Engineer: The target is KOW domain-containing protein: MVNFPFLTPGKVVIILQGRFAGKKAIIVKTFEGTYERKFGHALVAGIERAPLRVTKSMSKKKIAKRSKCKPFVKFINLRHIMPTRYQVDIDVKSVLKASDLAPDAQKDRTEAKKRVKELFNARYLQKPGNNPGIKFFYEKLRF

The starting minibinder is: LEELYRRALRRVEIIGSEEHYEGFMMMSGKFIEKGDFDFLRDFLETIVRFLKRFYPKAFLDDPHN

Here is the predicted structure of the unmutated complex.
């Protein structure tokens, strides 16, 4: 049963509260709340610090330095996200599971963030294709 | 609650961001459909705080500013 049909894997959302307020993230998986615990929440993976622009004229070393992003992974309450129309083709579920964020799994969390970082860095260096959500996801929100 | 909704909607409309308007309508509409009044109130309070933090110019005429 899906309470929020528009919150699908790959949906780009904006974080509204907490340390990462104003940052963009991708829905990895949603979890249904119960009547007694109205905790609709989602596992998200997002960009804390966006990569810099790169050009073909830059050296391989300069491109590698500028194309790195700083990711975050978090469980977040659905009342603290704002969905967007954008969907991305980044398969985060292949490298991140809910068990990686378990309270006693700090090493698993660190390794999952490394895998997410590699995935996001690689996708940034690929051509966006016909997916406008990729450009939106890596673009820093301007306030 | 009705006043809070109107306040939040007015600020989203003043900002004029299509992304913020669509996200606001999708989430608030779903909380209303489900009858989750506590969650709706918290969402509305959250979005007003977010918008005030990141779009302070949109709140220049707000008496709650």
């Amino acid at each position: 049963m899906v309470n929020f049909p528009f919150l699908t894997p790959g949906k780009v959302v904006i974080i509204l509260q907490g340390r990462f307020a104003g940052k963009k993230a991708i829905i990895v998986k949603t979890f249904e709340g119960t009547y007694e615990r109205k905790f609709g929440h989602a596992l998200v993976a997002g960009i804390e610090r966006a990569p810099l622009r790169v050009t073909k004229s830059m050296s391989k070393k300069k491109i590698a330095k500028r194309s790195k992003c700083k990711p975050f992974v978090k469980f977040i309450n659905l009342r603290h996200i704002m969905p967007t129309r954008y969907q991305v083709d980044i398969d985060v579920k292949s490298v991140l599971k809910a068990s990686d964020l378990a309270p006693d799994a700090q090493k698993d969390r660190t390794e999952a963030k490394k895998r997410v970082k590699e995935l996001f860095n690689a996708r940034y260096l690929q051509k966006p294709g016909n997916n406008p959500g990729i450009k939106f996801f890596y673009e820093k929100l301007r306030f | 609650l009705e006043e809070l909704y109107r306040r939040a909607l007015r600020r989203v409309e003043i900002i004029g961001s299509e992304e913020h308007y669509e996200g606001f309508m999708m989430m608030s509409g779903k909380f209303i459909e489900k009858g989750d009044f506590d969650f709706l109130r918290d969402f509305l309070e959250t979005i007003v705080r977010f918008l005030k933090r990141f779009y302070p110019k949109a709140f220049l005429d707000d008496p709650h500013n």

Analyst: Every structure and effect on binding here is computed from a model's assessment of the interface, not measured.

Engineer: Would the binder bind better or worse after F43I and Y55F?

Analyst: Worse, the prediction says. In the baseline, binder Phe43 rests against target Leu16 and Arg79, and binder Tyr55 against target Phe143. The variant has no reliable pose, so neither mutation can be singled out.

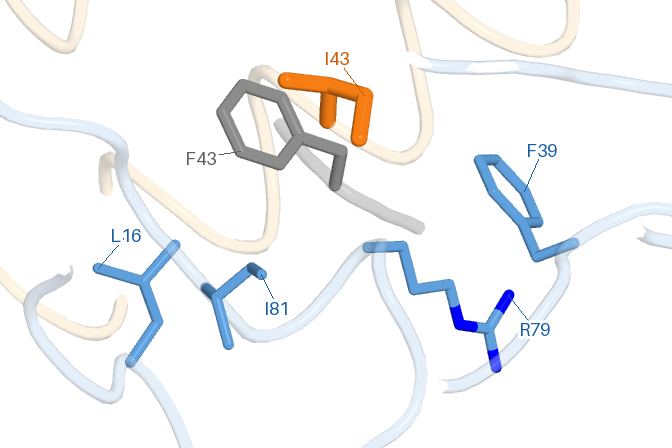
F43I near target Leu16 and Arg79, with the old side chain gray, the new one orange and target residues blue. Dashes in these pictures mark polar contacts in a single prediction; the text goes by what most predictions agree on, which may be fewer bonds.

Engineer: Rate R49E with Y55W as positive, negative, or null for affinity.

Analyst: Negative, as modelled. Binder Arg49 hydrogen-bonds to target Gln17 in the baseline. Reversing its charge may cost that bond, or tryptophan may fit poorly beside target Phe143, but the new pose is uncertain.

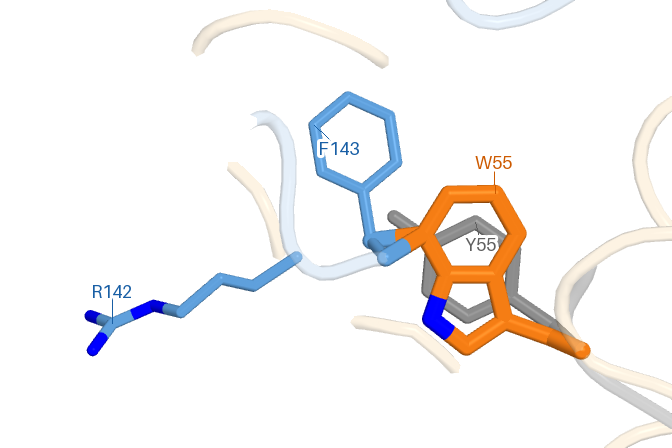
Y55W beside target Arg142 and Phe143.

Engineer: What do D36A and F39S do to binding?

Analyst: They are predicted to weaken it greatly. Binder Asp36 forms a salt bridge with target Lys38, while binder Phe39 meets target Lys38, Phe39 and Arg79. The small replacements probably surrender both charge pairing and buried surface, though no dependable pose confirms it.

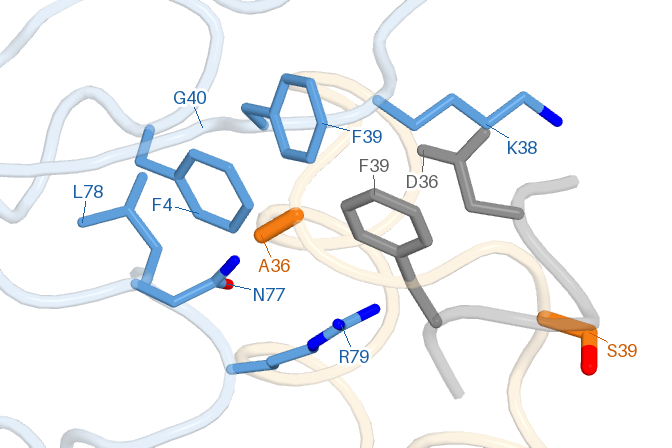
D36A and F39S laid onto the baseline pose, near target Lys38, Phe39 and Arg79.

Engineer: Rate K30F with F54H: helps, hurts, or neutral?

Analyst: Neutral in the prediction, so the baseline stays. Binder Phe30 keeps lysine's contacts with target Asn3, Phe4 and Phe6 and adds Val2 and Pro5. Binder His54 holds target Ala21 and Phe143 but loses Gly22. Gain and loss may cancel.

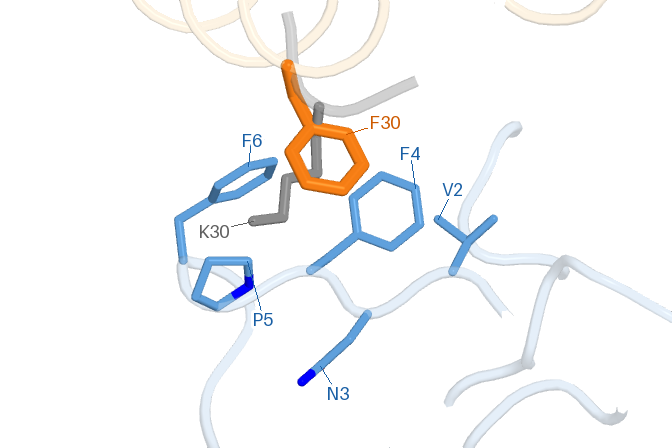
K30F along target Val2 through Phe6.

Engineer: Sort D36E into one of three bins: stronger binder, weaker binder, or no change.

Analyst: No change is expected, and it isn't kept. This binder loop residue trades its salt bridge with target Lys38 for contact with Val2, apparently an even exchange.

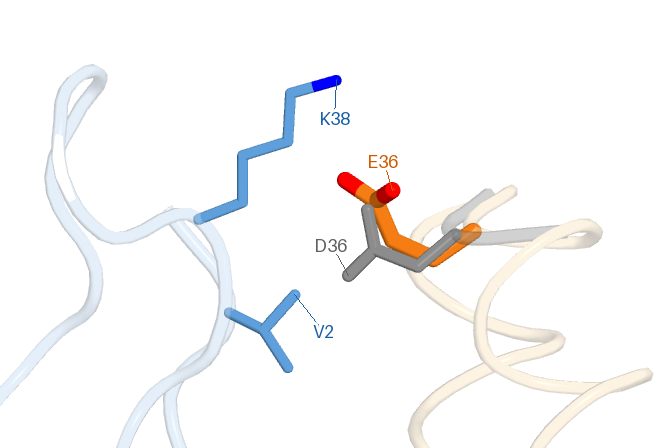
D36E with target Val2 and Lys38.

Engineer: Should I expect D42N and F54V to boost binding?

Analyst: No, expect a steep decline. Asparagine lacks the charge that pairs binder Asp42 with target Arg79, and valine lacks the ring that binder Phe54 lays against target Ala21, Gly22 and Phe143. Either could matter; the variant cannot be placed reliably.

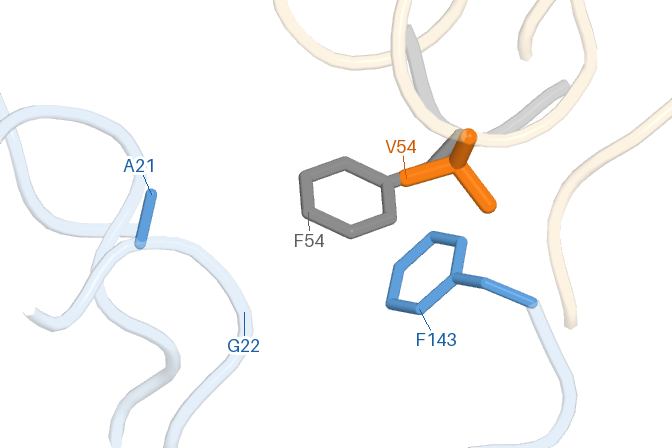
F54V near target Ala21, Gly22 and Phe143.

Engineer: Is binding better or worse after H20R and D42N?

Analyst: Worse, by the prediction, with an unresolved pose. Binder His20 touches target Met82, where a long, charged arginine may be unwelcome. D42N also recurs from the previous losing round, which is suggestive but doesn't isolate it.

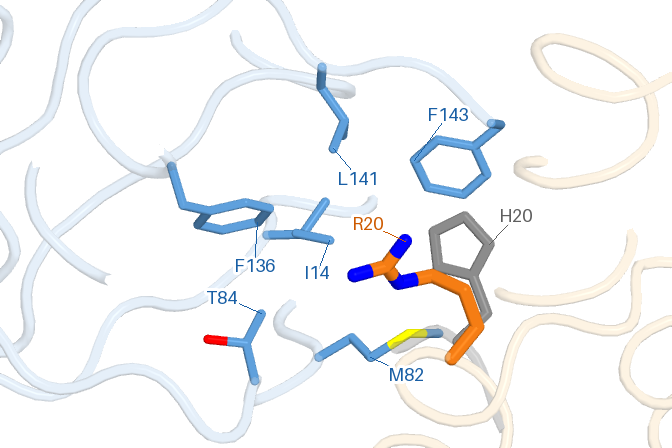
H20R near target Ile14, Met82 and Leu141.

Engineer: Is F43W positive, negative, or null for affinity?

Analyst: Positive, as computed, and it becomes the baseline. In the binder's third helix, Trp43 keeps target Leu16 and Arg79, reaches Met82 and hydrogen-bonds to the Ile81 backbone. The larger ring and its NH donor, which phenylalanine lacks, likely explain the gain.

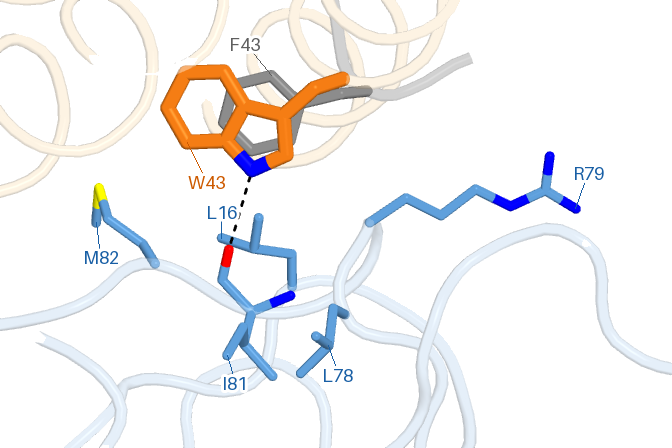
F43W among target Leu16, Arg79, Ile81 and Met82.

Engineer: What do E19W, F31V and T46S do to binding?

Analyst: Nothing notable; predicted binding holds steady, and none is kept. Binder position 19 shifts from target Phe136 to Ile14 and Leu141, and binder Val31 still touches target Phe4. Binder Ser46 exchanges contact with target Leu16 and His80 for a hydrogen bond to the Arg79 backbone.

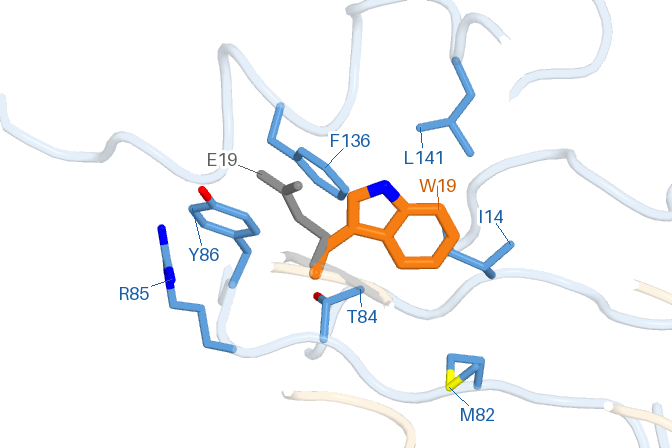
E19W near target Ile14, Phe136 and Leu141.

Engineer: Does I47Y with F54I help, hurt, or do neither?

Analyst: It hurts modelled binding. Binder Tyr47 meets target Leu16 and Met82 as isoleucine does, but brings a hydroxyl to greasy surroundings. Binder position 54 loses target Ala21, and binder Phe50 loses target Phe143, suggesting a looser fit.

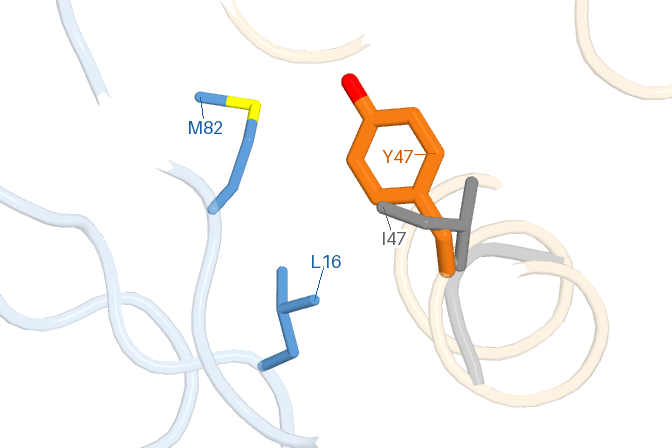
I47Y beside target Leu16 and Met82.

Engineer: Sort G23S, F54N and Y55F together: stronger, weaker, or no change?

Analyst: Much weaker in the prediction, with no trustworthy pose. Binder Gly23 only grazes target Met82 and Pro83, yet there may be little room for a side chain. Binder Asn54 also puts a small polar group where a ring meets target Ala21 and Phe143. The part played by Y55F is unclear.

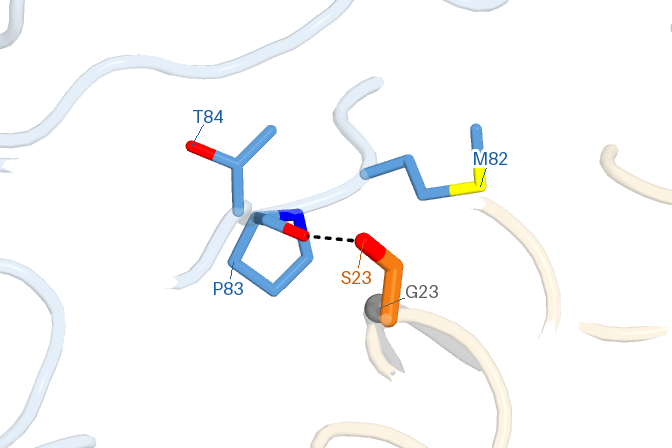
G23S near target Met82, Pro83 and Thr84.

Engineer: Should I expect a boost from K30H and F50W?

Analyst: Yes, a boost is predicted, and both carry forward. Binder Trp50 retains target Leu16, Gly22 and Phe143, adds Ile14, Met82 and Leu141, and hydrogen-bonds to the Ile15 backbone. Binder His30 gives up target Phe4 but bonds to the Asn3 backbone. Both rings combine packing with hydrogen bonding, so either may contribute.

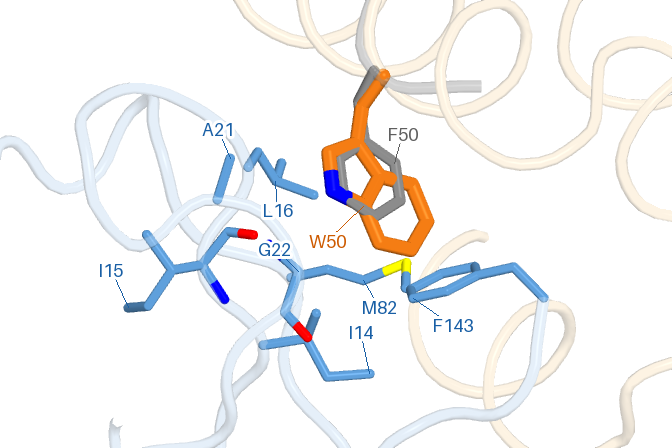
F50W among target Ile14, Ile15, Leu16 and Phe143.

Engineer: Better or worse after M27W and F39D?

Analyst: Worse, according to the model. Binder Trp27 gains target Leu7 and a backbone hydrogen bond with Leu78, but binder His30 loses its bond to target Asn3, and binder Phe31 loses target Phe4. The bulk may displace its neighbours. Meanwhile, binder Asp39 sheds hydrophobic contacts with target Phe4 and Leu78.

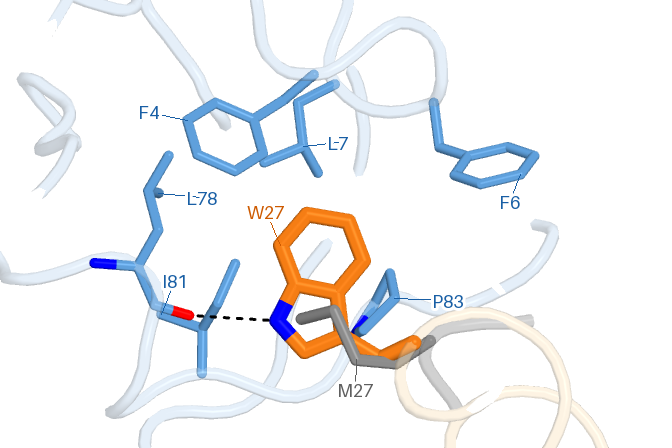
M27W near target Phe4, Phe6, Leu7 and Leu78.

Engineer: Rate H20E with F54M as positive, negative, or null.

Analyst: Strongly negative for predicted affinity. Binder Glu20 gains a salt bridge to target Arg142 but leaves Leu141, while binder Met54 keeps target Ala21 and Phe143. Binder Trp50 loses target Leu141 and its bond to Ile15, a disturbance that plausibly outweighs the new charge pair.

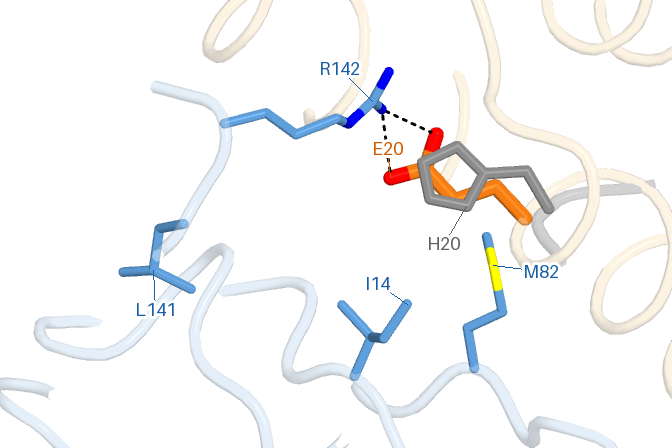
H20E with target Met82, Leu141 and Arg142.

Engineer: What do D36E and I47M do to binding?

Analyst: They strengthen modelled binding and join the baseline. Binder Glu36 reaches target Val2, whereas Asp36 by now has no steady partner. Binder Met47 keeps target Leu16 and Met82, perhaps fitting them more flexibly. D36E alone is neutral on the starting design, which hints at Met47, but the background differs.

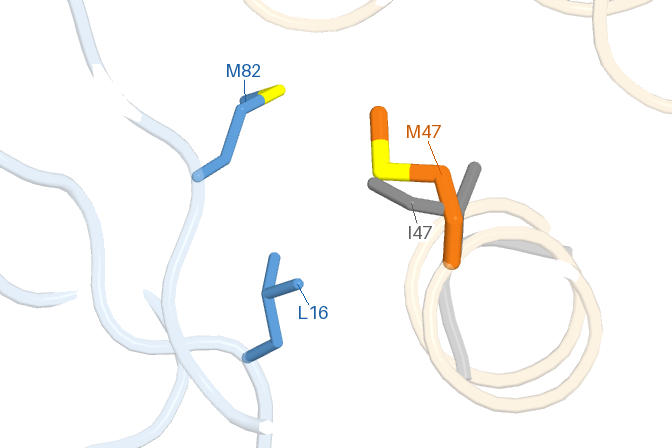
I47M beside target Leu16 and Met82.

Engineer: Rate M27A with F54L: helps, hurts, or neutral?

Analyst: Hurts badly, as predicted. Alanine probably cannot cover target Phe4, Phe6 and Pro83 as binder Met27 does, and leucine removes the ring beside target Phe143. Without a credible pose, this remains inference.

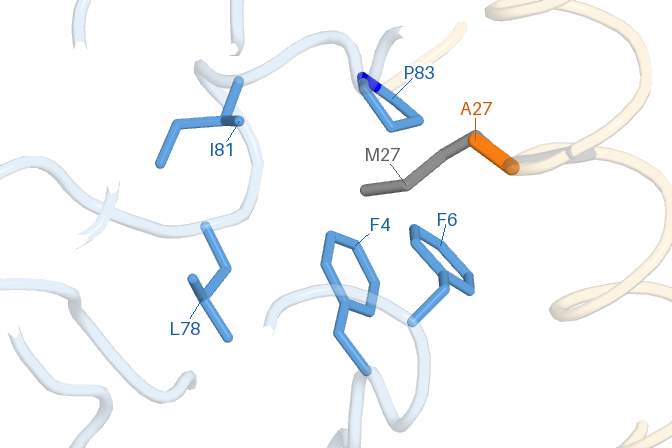
M27A near target Phe4, Phe6 and Pro83.

Engineer: Which bin for H30F, F39M and M47F: stronger, weaker, or no change?

Analyst: A stronger predicted binder, so all are kept. Binder Phe30 trades the bond to target Asn3 for contact with Val2, retaining Phe4, Pro5 and Phe6, a nonpolar stretch that should suit it. Binder Met39 holds target Val2, Lys38 and Phe39, and binder Glu36 gains a salt bridge with that lysine. Binder Phe47 keeps target Met82 but loses Leu16. The contacts don't settle which mutation helps.

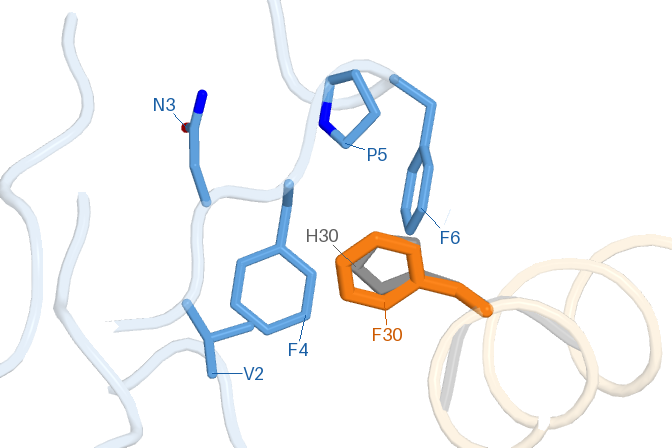
H30F along target Val2 through Phe6.

Engineer: Which design is best overall?

Analyst: The one carrying K30F, D36E, F39M, F43W, I47F and F50W, predicted to bind far better than the start: LEELYRRALRRVEIIGSEEHYEGFMMMSGFFIEKGEFDMLRDWLETFVRWLKRFYPKAFLDDPHN

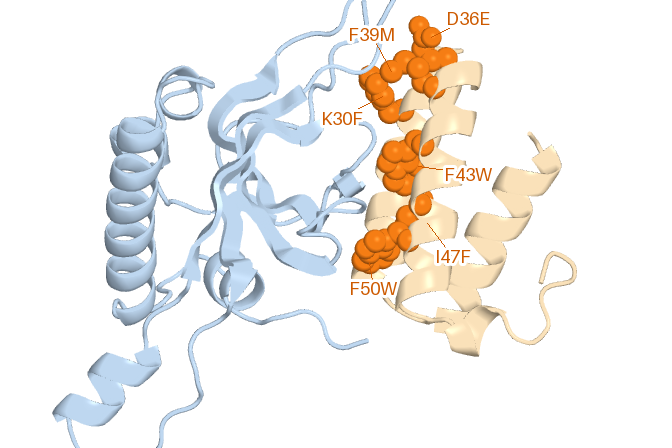
The final complex, with the target pale blue, the binder pale orange and side chains that differ from the start as orange spheres.

Engineer: What does this target want from a binder?

Analyst: The predictions favor tryptophans at binder positions 43 and 50, covering target Leu16 and Met82 while bonding to the backbone of Ile81 and Ile15. Only Trp43 is tested alone. Between them, binder position 47 accepts methionine or phenylalanine.

They also favor nonpolar binder residues, Met27 and Phe30, against target Phe4 and Phe6, a hydrophobic side chain at binder position 39, and a ring at 54 beside target Phe143. Binder glutamates 18, 19 and 22 pair with target Arg85, 36 with Lys38, and 45 with Arg79.

They disfavor variants with nonaromatic residues at binder position 54, serine or aspartate at 39, alanine or tryptophan at 27, charged replacements at 20, asparagine at 42, or substitutes for Tyr55, although all these warnings come from combined mutations.